The target is L-threonylcarbamoyladenylate synthase from Flavobacteriales, an enzyme that makes a precursor used in tRNA modification; the sequence here may be just one domain of it. The binder is a nanobody of 121 residues.

Target sequence: MYENNNINVFCDCLEDGKTLLYPTDTIWGLGCDSTNQTAVKKIYSIKKRDLSKPLIALVADKEMLVQYVEALPKNIDNLLVTDQPTTIIYPIGKGLSKGVIAHNGSVAIRIPAAGFALDLVKSFGKPIVSTSANISDAPIPESFDEIDPHILAQVDEVVPLNKEKVASIPSQVLQIMPDGSVKQLR

Starting nanobody: QVQLQESGGGLVQPGGSLRLSCAASGRTLSGYPVSWFRQAPGKEREFVAVARGVVGTTFYADSVQGRFTVSRDDAKNTVYLQMNSLKPEDTAVYYCAIKDPGKDGEGFDYWGQGTQVTVSS

Here is the predicted structure of the unmutated complex.
């Protein structure tokens, strides 16, 4: 019988290249170690996702962020201070697997506001893939009960927390252009 | 070489019970999820249950929730499917399956040969 739901168990799973279904501050996330190419490919296989559609990564803070992008715009602190979940697309990513880094070299990264996802990425110390827990092109589940059994059959581990949480405010998406300007995509 | 062997199938009356076993050789099951699937004649293979190896969470298809229980005996390198309150709709060949942790392909990498379960009066 398993009685321990602490973060260290899930960090070990990520280090071992396992896929994880976990709650985030927006929706349930399907993820893995973003720096592990085999694990990232497992996510694509589970979702039946086109390899041309990049994945989003979570980082804990700016200190972690700067390790995985080539440069930050001067106004980055203003972009990171927000009351809304925000995904930022940086023009040049580094140190991450293909699929997390897009074909054009860009990377989409979010800092979770609070909760399990933030604690997990802080403890893990490396970016964690975060993608919706659905087969590609299917509706995004708004709660654990809506997650397709196919996903649940294939994922290596499930965090047994917050299963009754319903999705809240969708994240906005900002793109940093090569010249440093910011474009809102959603 | 990894091999999975299911056993415990048979003929049972509606409302009856069976316990299936999935024994592995060539690799430990410890720490890795093991899934059960079934395939009825003329139908696609469908998910039944999964027993996860680290956290120990389980998940069941809606059609078997509350009637089937999956469990593990990692010391025997074996996973079990306890099937209670069986219905004619549960008639199928039952398979266990696992993924190779080093492979990134779609689906499952190792399957057993299957064991037949027939629920009939």
């Amino acid at each position: 019988m398993y009685e321990n739901n602490n973060i260290n168990v899930f960090c070990d799973c990520l280090e071992d290249g396992k896929t994880l279904l976990y709650p985030t501050d927006t929706i349930w996330g399907l993820g893995c170690d973003s720096t592990n190419q085999t694990a990232v490919k497992k996510i694509y296989s589970i979702k039946k996702r086109d390899l041309s559609k990049p994945l989003i990564a979570l980082v804990a803070d700016k200190e972690m962020l700067v390790q995985y992008v080539e440069a930050l715009p001067k106004n980055i602190d203003n972009l990171l201070v927000t009351d809304q979940p925000t995904t930022i697309i940086y023009p040049i990513g580094k140190g991450l697997s293909k699929g997390v880094i897009a074909h054009n070299g860009s990377v989409a990264i979010r800092i979770p506001a609070a909760g399990f996802a933030l604690d997990l990425v802080k403890s893990f110390g490396k970016p964690i893939v975060s993608t919706s827990a659905n087969i590609s092109d299917a509706p995004i589940p708004e709660s654990f009960d809506e997650i397709d059994p196919h996903i649940l059959a294939q994922v290596d581990e499930v965090v047994p927390l917050n299963k009754e949480k319903v999705a809240s405010i969708p994240s906005q998406v900002l793109q940093i252009m090569p010249d440093g300007s910011v474009k809102q995509l959603r | 070489q990894v091999q999975l062997q299911e056993s415990g199938g048979g003929l049972v009356q509606p409302g009856g019970s069976l316990r299936l076993s999935c024994a592995a050789s060539g690799r430990t099951l410890s720490g890795y999820p093991v899934s059960w699937f079934r395939q009825a004649p003329g139908k696609e293979r469908e998910f039944v249950a999964v027993a996860r190896g680290v956290v120990g969470t389980t998940f069941y298809a809606d059609s078997v929730q509350g009637r089937f229980t999956v469990s593990r005996d990692d010391a025997k390198n074996t996973v079990y499917l306890q099937m209670n309150s069986l219905k004619p709709e549960d008639t199928a060949v039952y398979y266990c399956a696992i993924k190779d942790p080093g492979k990134d392909g779609e689906g499952f990498d190792y399957w057993g040969q299957g064991t037949q379960v027939t629920v009939s009066s």

Residues are numbered sequentially along each chain, rather than by an antibody scheme. The site on the target includes helical residues near the N-terminus (V9, F10, C13), the nearby loop residue K18, a lysine-rich stretch from T38 to K48, and a helix and loop running from P149 to K163.

All structures and binding effects here come from computation, not measurement. Each step makes a swap in the working design, the best nanobody so far, and is judged against it.

## Step 1: F108→T

The F108→T variant is predicted to lose affinity. In the starting design, F108 of CDR3 rests against the target's Q154. With threonine there, the model cannot place the nanobody with confidence, so there are no new contacts to read. A small polar side chain may be a poor substitute for the broad surface of the ring. F108 stays.

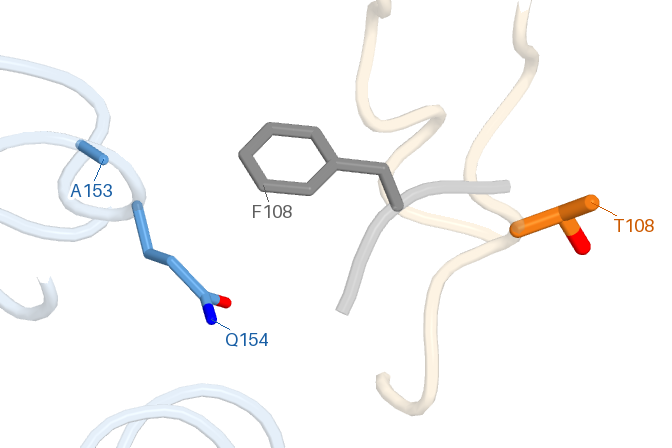
F108→T beside the target's A153 and Q154, with the variant laid onto the earlier pose, the old side chain in gray, the new one in orange and target residues in blue. Here and below, any dashes link polar atoms that lie close in one sampled model; only those that persist from model to model count as bonds in the text.

## Step 2: P101→Q

As a result of P101→Q, predicted affinity toward the target falls. P101, in CDR3, makes a backbone hydrogen bond to the target's K42, and the variant has no reliable docked structure. Glutamine has the backbone atoms to make that bond too, but proline restricts the shape of a loop and may be holding them in position. We keep the proline.

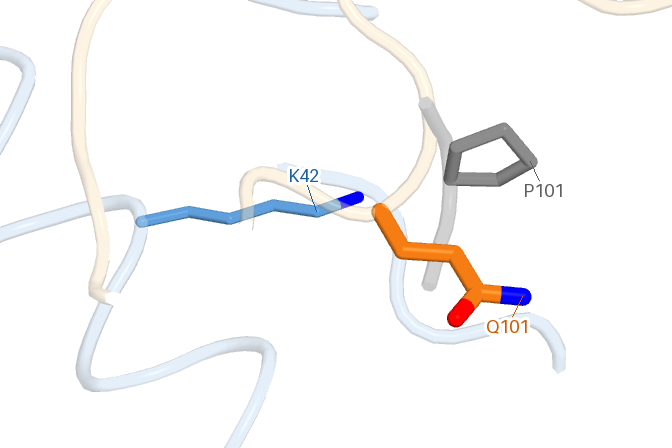
P101→Q shown with the target's K42.

## Step 3: F59→I

Set against the working design, the F59→I variant is expected to bind more weakly. F59, on the flank of CDR2, lies against the target's P149 and L152. Isoleucine is also hydrophobic, yet the variant's placement is uncertain. Its branching close to the backbone might fit badly here. The swap is dropped.

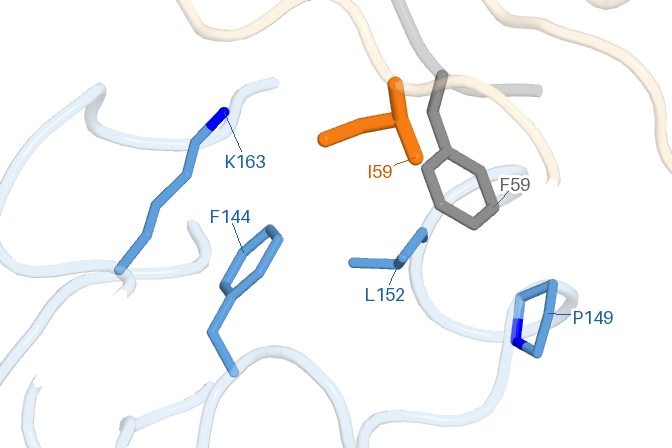
F59→I among the target's F144, P149, L152 and K163.

## Step 4: G53→L

G53→L weakens modelled affinity for the target. G53 only grazes the target's E157, but it sits in CDR2 between R52 and V54, both of which hydrogen-bond to the target. No dependable binding arrangement emerges with leucine. Adding a side chain may disturb the loop that presents those neighbours, and the glycine remains.

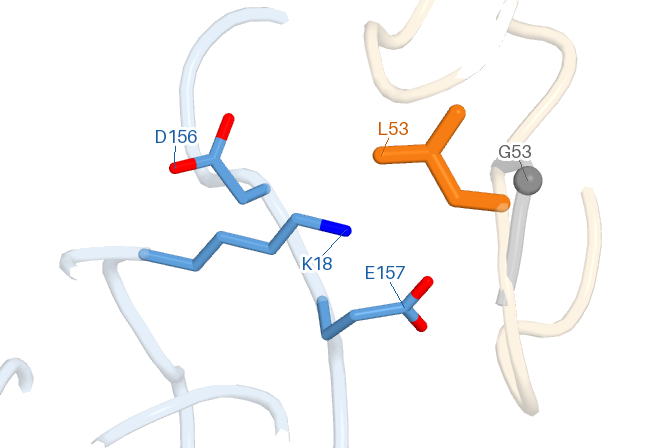
G53→L near the target's K18, D156 and E157.

## Step 5: G102→F

With G102→F, computed affinity decreases. This CDR3 glycine makes only glancing contact with the target's T38, and the phenylalanine variant cannot be docked convincingly. The contacts offer little explanation, though the loop may need glycine's freedom to turn. The working design is unchanged.

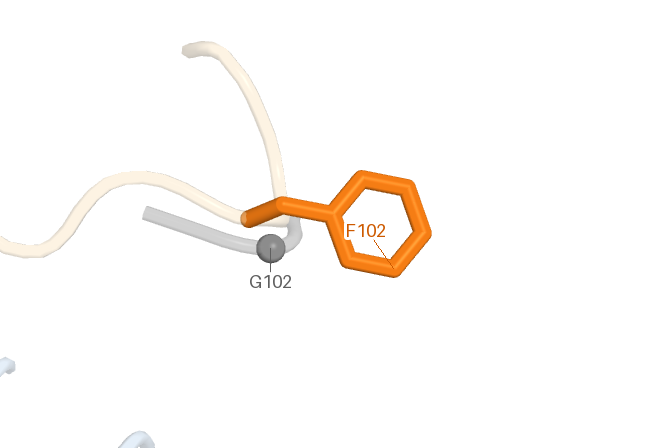
G102→F, with no target residue close enough to be drawn.

## Step 6: G53→H

In the computation, G53→H is predicted to weaken binding. Histidine could in principle hydrogen-bond to the target's E157, which the glycine just brushes, but the model again leaves the complex unresolved. A polar ring and a hydrophobic chain have both fared worse than glycine, suggesting a problem of space or backbone shape. G53 is retained.

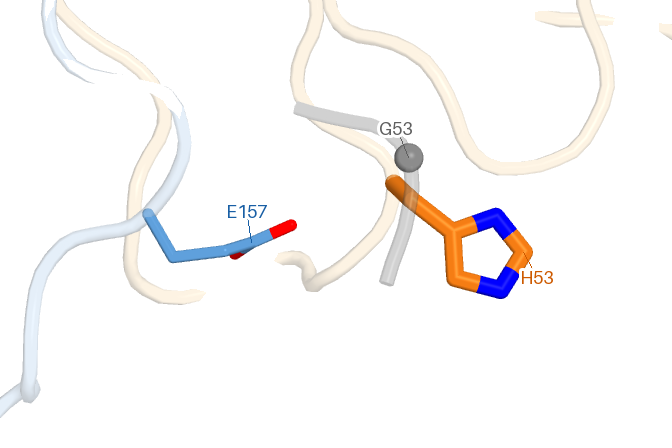
G53→H beside the target's E157, with the variant laid onto the earlier pose.

## Step 7: V55→K

The V55→K variant loses predicted affinity. V55 of CDR2 nestles against the target's F10, E157 and P160, and its backbone hydrogen-bonds to E157. Lysine might seem a natural partner for that glutamate, but it yields no trustworthy structure of the complex. The likely difficulty is bringing a charge against the nonpolar surface around F10. We set the swap aside.

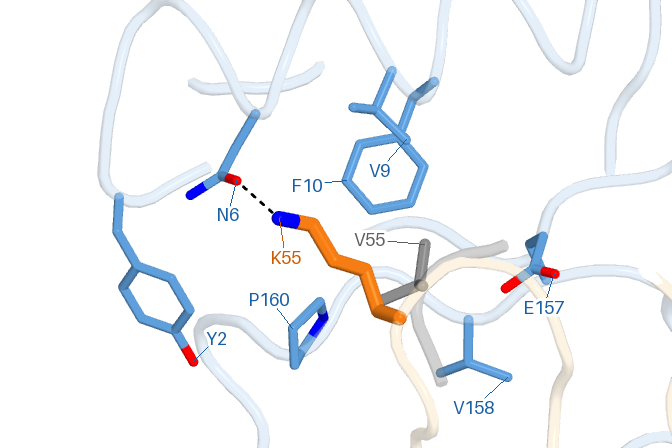
V55→K among target residues including V9, F10, E157 and P160.

## Step 8: D104→T

As a result of D104→T, a large gain in affinity toward the target is predicted. D104, in CDR3, leans on the target's K41 and forms a salt bridge with it. Threonine gives up the salt bridge but fits against T38, K41 and K42, keeping the backbone hydrogen bond to S45. Elsewhere, the nanobody's K99 gains a hydrogen bond to the backbone of the target's Q154.

An exposed salt bridge is often worth little, because water solvates both charges well. Lysines also have long nonpolar stems, and a snug fit against these plausibly matters more here. T104 joins the working design.

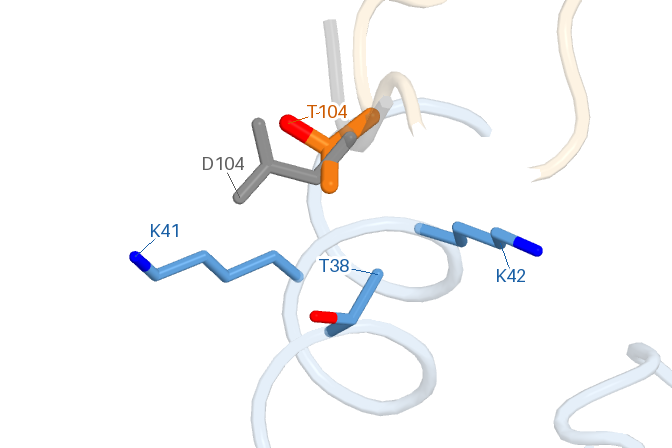
D104→T with the target's T38, K41 and K42.

## Step 9: G53→A

Compared with the new working design, the G53→A variant is expected to bind far more weakly. Glycine's slight touch on the target's E157 gives way to a complex the model cannot settle. Alanine adds only a methyl group, so with leucine and histidine it suggests that this position tolerates no side chain. Either room is very tight or the loop needs backbone angles that favor glycine. The swap is discarded.

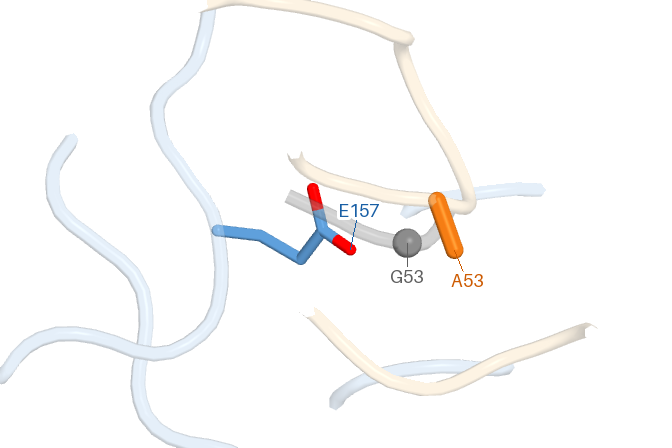
G53→A next to the target's E157.

## Step 10: V55→L

V55→L improves modelled affinity for the target. In the current working design, V55 contacts the target's F10 and P160. Leucine contacts F10 and E157 instead, preserving the backbone hydrogen bond to E157, while the nanobody's T57 comes to rest on the target's V158. Taken with the lysine result, this suggests that the patch welcomes extra reach provided the side chain stays nonpolar. L55 is carried forward.

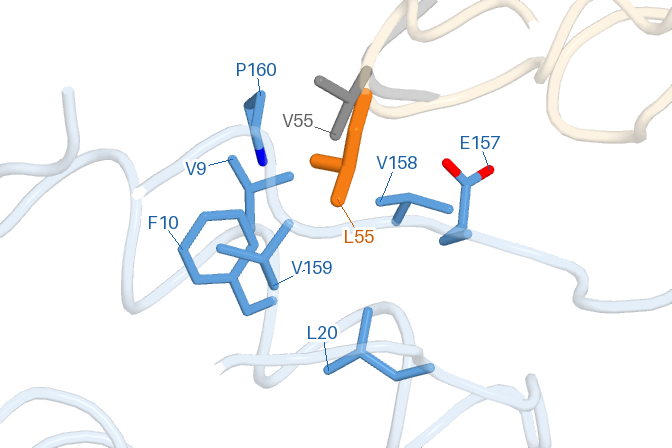
V55→L among target residues including V9, F10, E157 and P160.

## Step 11: R52→S

With R52→S, computed affinity drops. R52 of CDR2 hydrogen-bonds to the backbone of the target's L152 and V155 and lies along E157 and V158. Serine replaces all this with a hydrogen bond to E157.

The rest of the interface shifts. The nanobody's F47, V50 and L55 gain packing against the target's P149, A153 and P160, respectively, while its V54, T57 and F59 lose packing against E157, V158 and P149. Arginine's long reach to the target backbone appears to be an anchor that serine cannot supply. R52 stays.

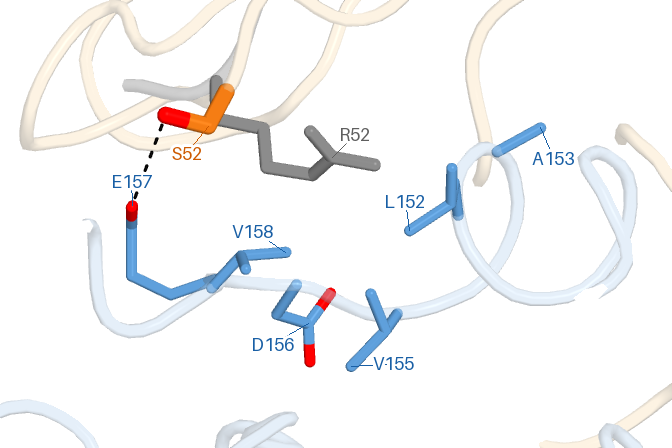
R52→S with the target's L152, A153 and V155 through V158.

## Step 12: F59→S

The calculation predicts that F59→S strengthens binding. Where phenylalanine touches the target's P149 and L152, serine touches only L152. The nanobody's K99 gains packing against the target's Q154, although its R52 and E106 lose hydrogen bonds involving the target's V155 and S45, respectively.

These contacts do not readily explain the gain. Since isoleucine did worse than phenylalanine in an earlier design, hydrophobicity seems not to be what counts; perhaps a small side chain lets the surfaces settle together. S59 enters the working design.

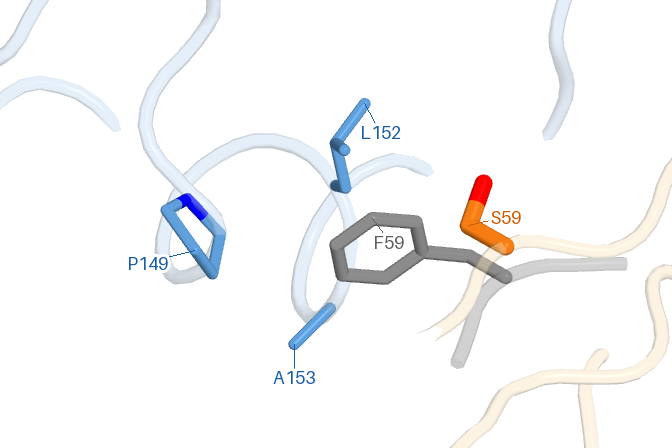
F59→S beside the target's P149, L152 and A153.

## Step 13: Y32→F

The Y32→F variant is predicted to keep about the same affinity. Y32, in CDR1, now only skims the target's K18, and phenylalanine does likewise. The swap removes just a hydroxyl group, which seems to contribute little. With nothing gained, we keep the tyrosine.

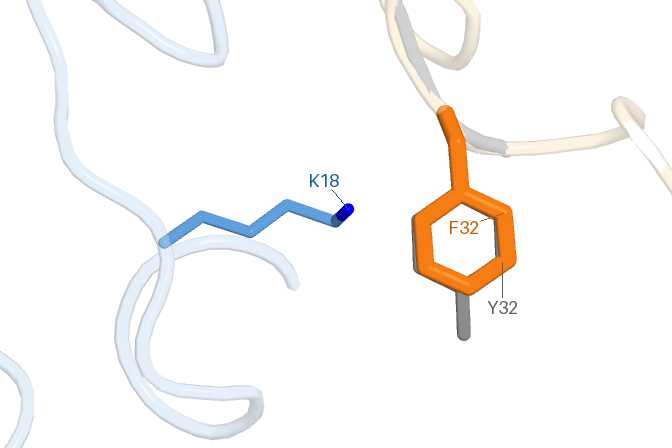
Y32→F near the target's K18.

## Step 14: F108→L

As a result of F108→L, modelled affinity toward the target is reduced. Both side chains make only marginal contact with the target's A153 and Q154, so the visible changes lie elsewhere. In the nanobody's framework, S35 and F37 pick up contacts with the target's A153, and F47 with P149. However, T57 loses its packing on the target's V158 and P160, and K99 loses its hydrogen bond to the Q154 backbone.

Since threonine also did worse, the ring may help shape CDR3 and set how the nanobody sits. F108 is retained.

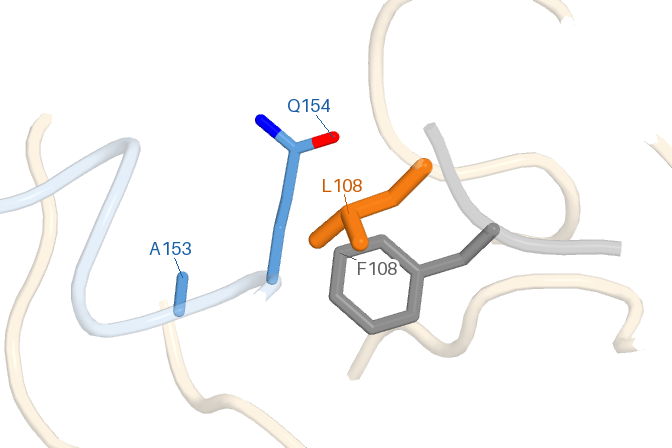
F108→L with the target's A153 and Q154.

## Step 15: V54→D

Against the working design, the V54→D variant is expected to bind much more weakly. V54 of CDR2 is tucked against the target's C13, K18 and E157. Aspartate keeps the C13 contact and the backbone hydrogen bond to E157, and forms a salt bridge with K18, but it also comes close to the target's acidic D16 and E157. The nanobody's K99 loses its packing on the target's Q154 and its bond to that backbone, while F47 and F108 gain contacts with P149 and Q154.

Repulsion between like charges, together with lost nonpolar packing, probably outweighs the salt bridge. The valine stays.

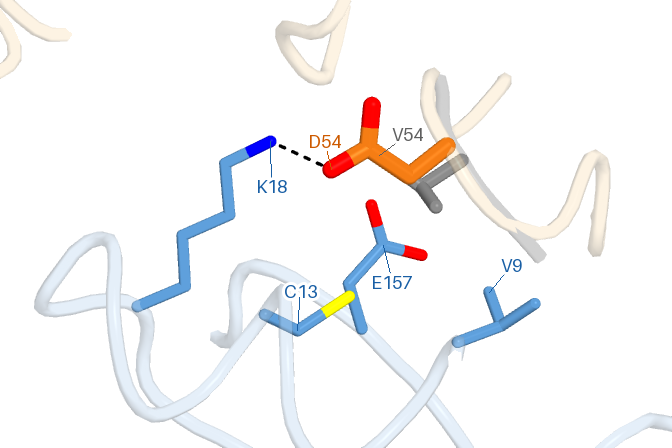
V54→D among the target's V9, C13, K18 and E157.

## The resulting design

The best design overall carries V55→L/F59→S/D104→T. It is predicted to bind far better than the starting nanobody, and its interface is modelled with confidence.

Final nanobody: QVQLQESGGGLVQPGGSLRLSCAASGRTLSGYPVSWFRQAPGKEREFVAVARGVLGTTSYADSVQGRFTVSRDDAKNTVYLQMNSLKPEDTAVYYCAIKDPGKTGEGFDYWGQGTQVTVSS

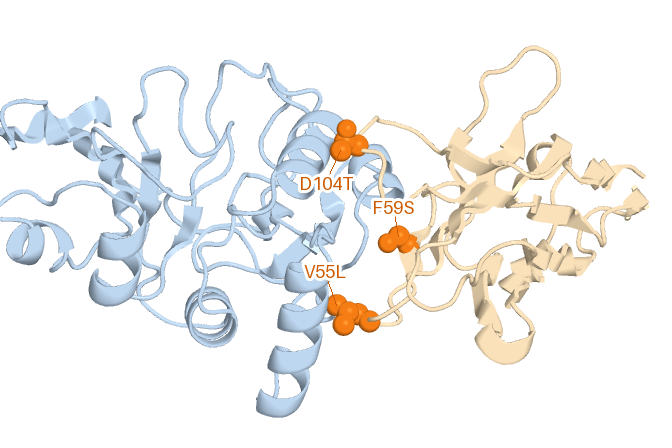
The whole final complex, with the target in pale blue, the nanobody in pale orange and the side chains that differ from the start as orange spheres.

## What this target wants

The predictions favor an interface carried by CDR2 and CDR3. In CDR2, they favor arginine at 52 to reach the target's backbone at L152, glycine at 53, and nonpolar side chains at 54 and 55: valine against the target's C13 and K18, and leucine against V9 and F10. The backbone at both 54 and 55 hydrogen-bonds to the target's E157. At 59, a small serine is preferred to phenylalanine or isoleucine.

In CDR3, they favor a compact, neutral threonine at 104 against the target's T38, K41 and K42, with P101, G102 and F108 preserved, probably for loop shape. The nanobody's K99 bonds to the target's Q154 and its E106 pairs with K48, though neither is tested by a swap. Position 32 in CDR1 accepts either tyrosine or phenylalanine.

The predictions argue against adding a side chain at 53, shortening R52, replacing the ring at 108, or introducing a charge at 54 or 55 just because an opposite charge lies nearby. At 54, 55 and 104, this target's modelled preference is for close, uncharged packing.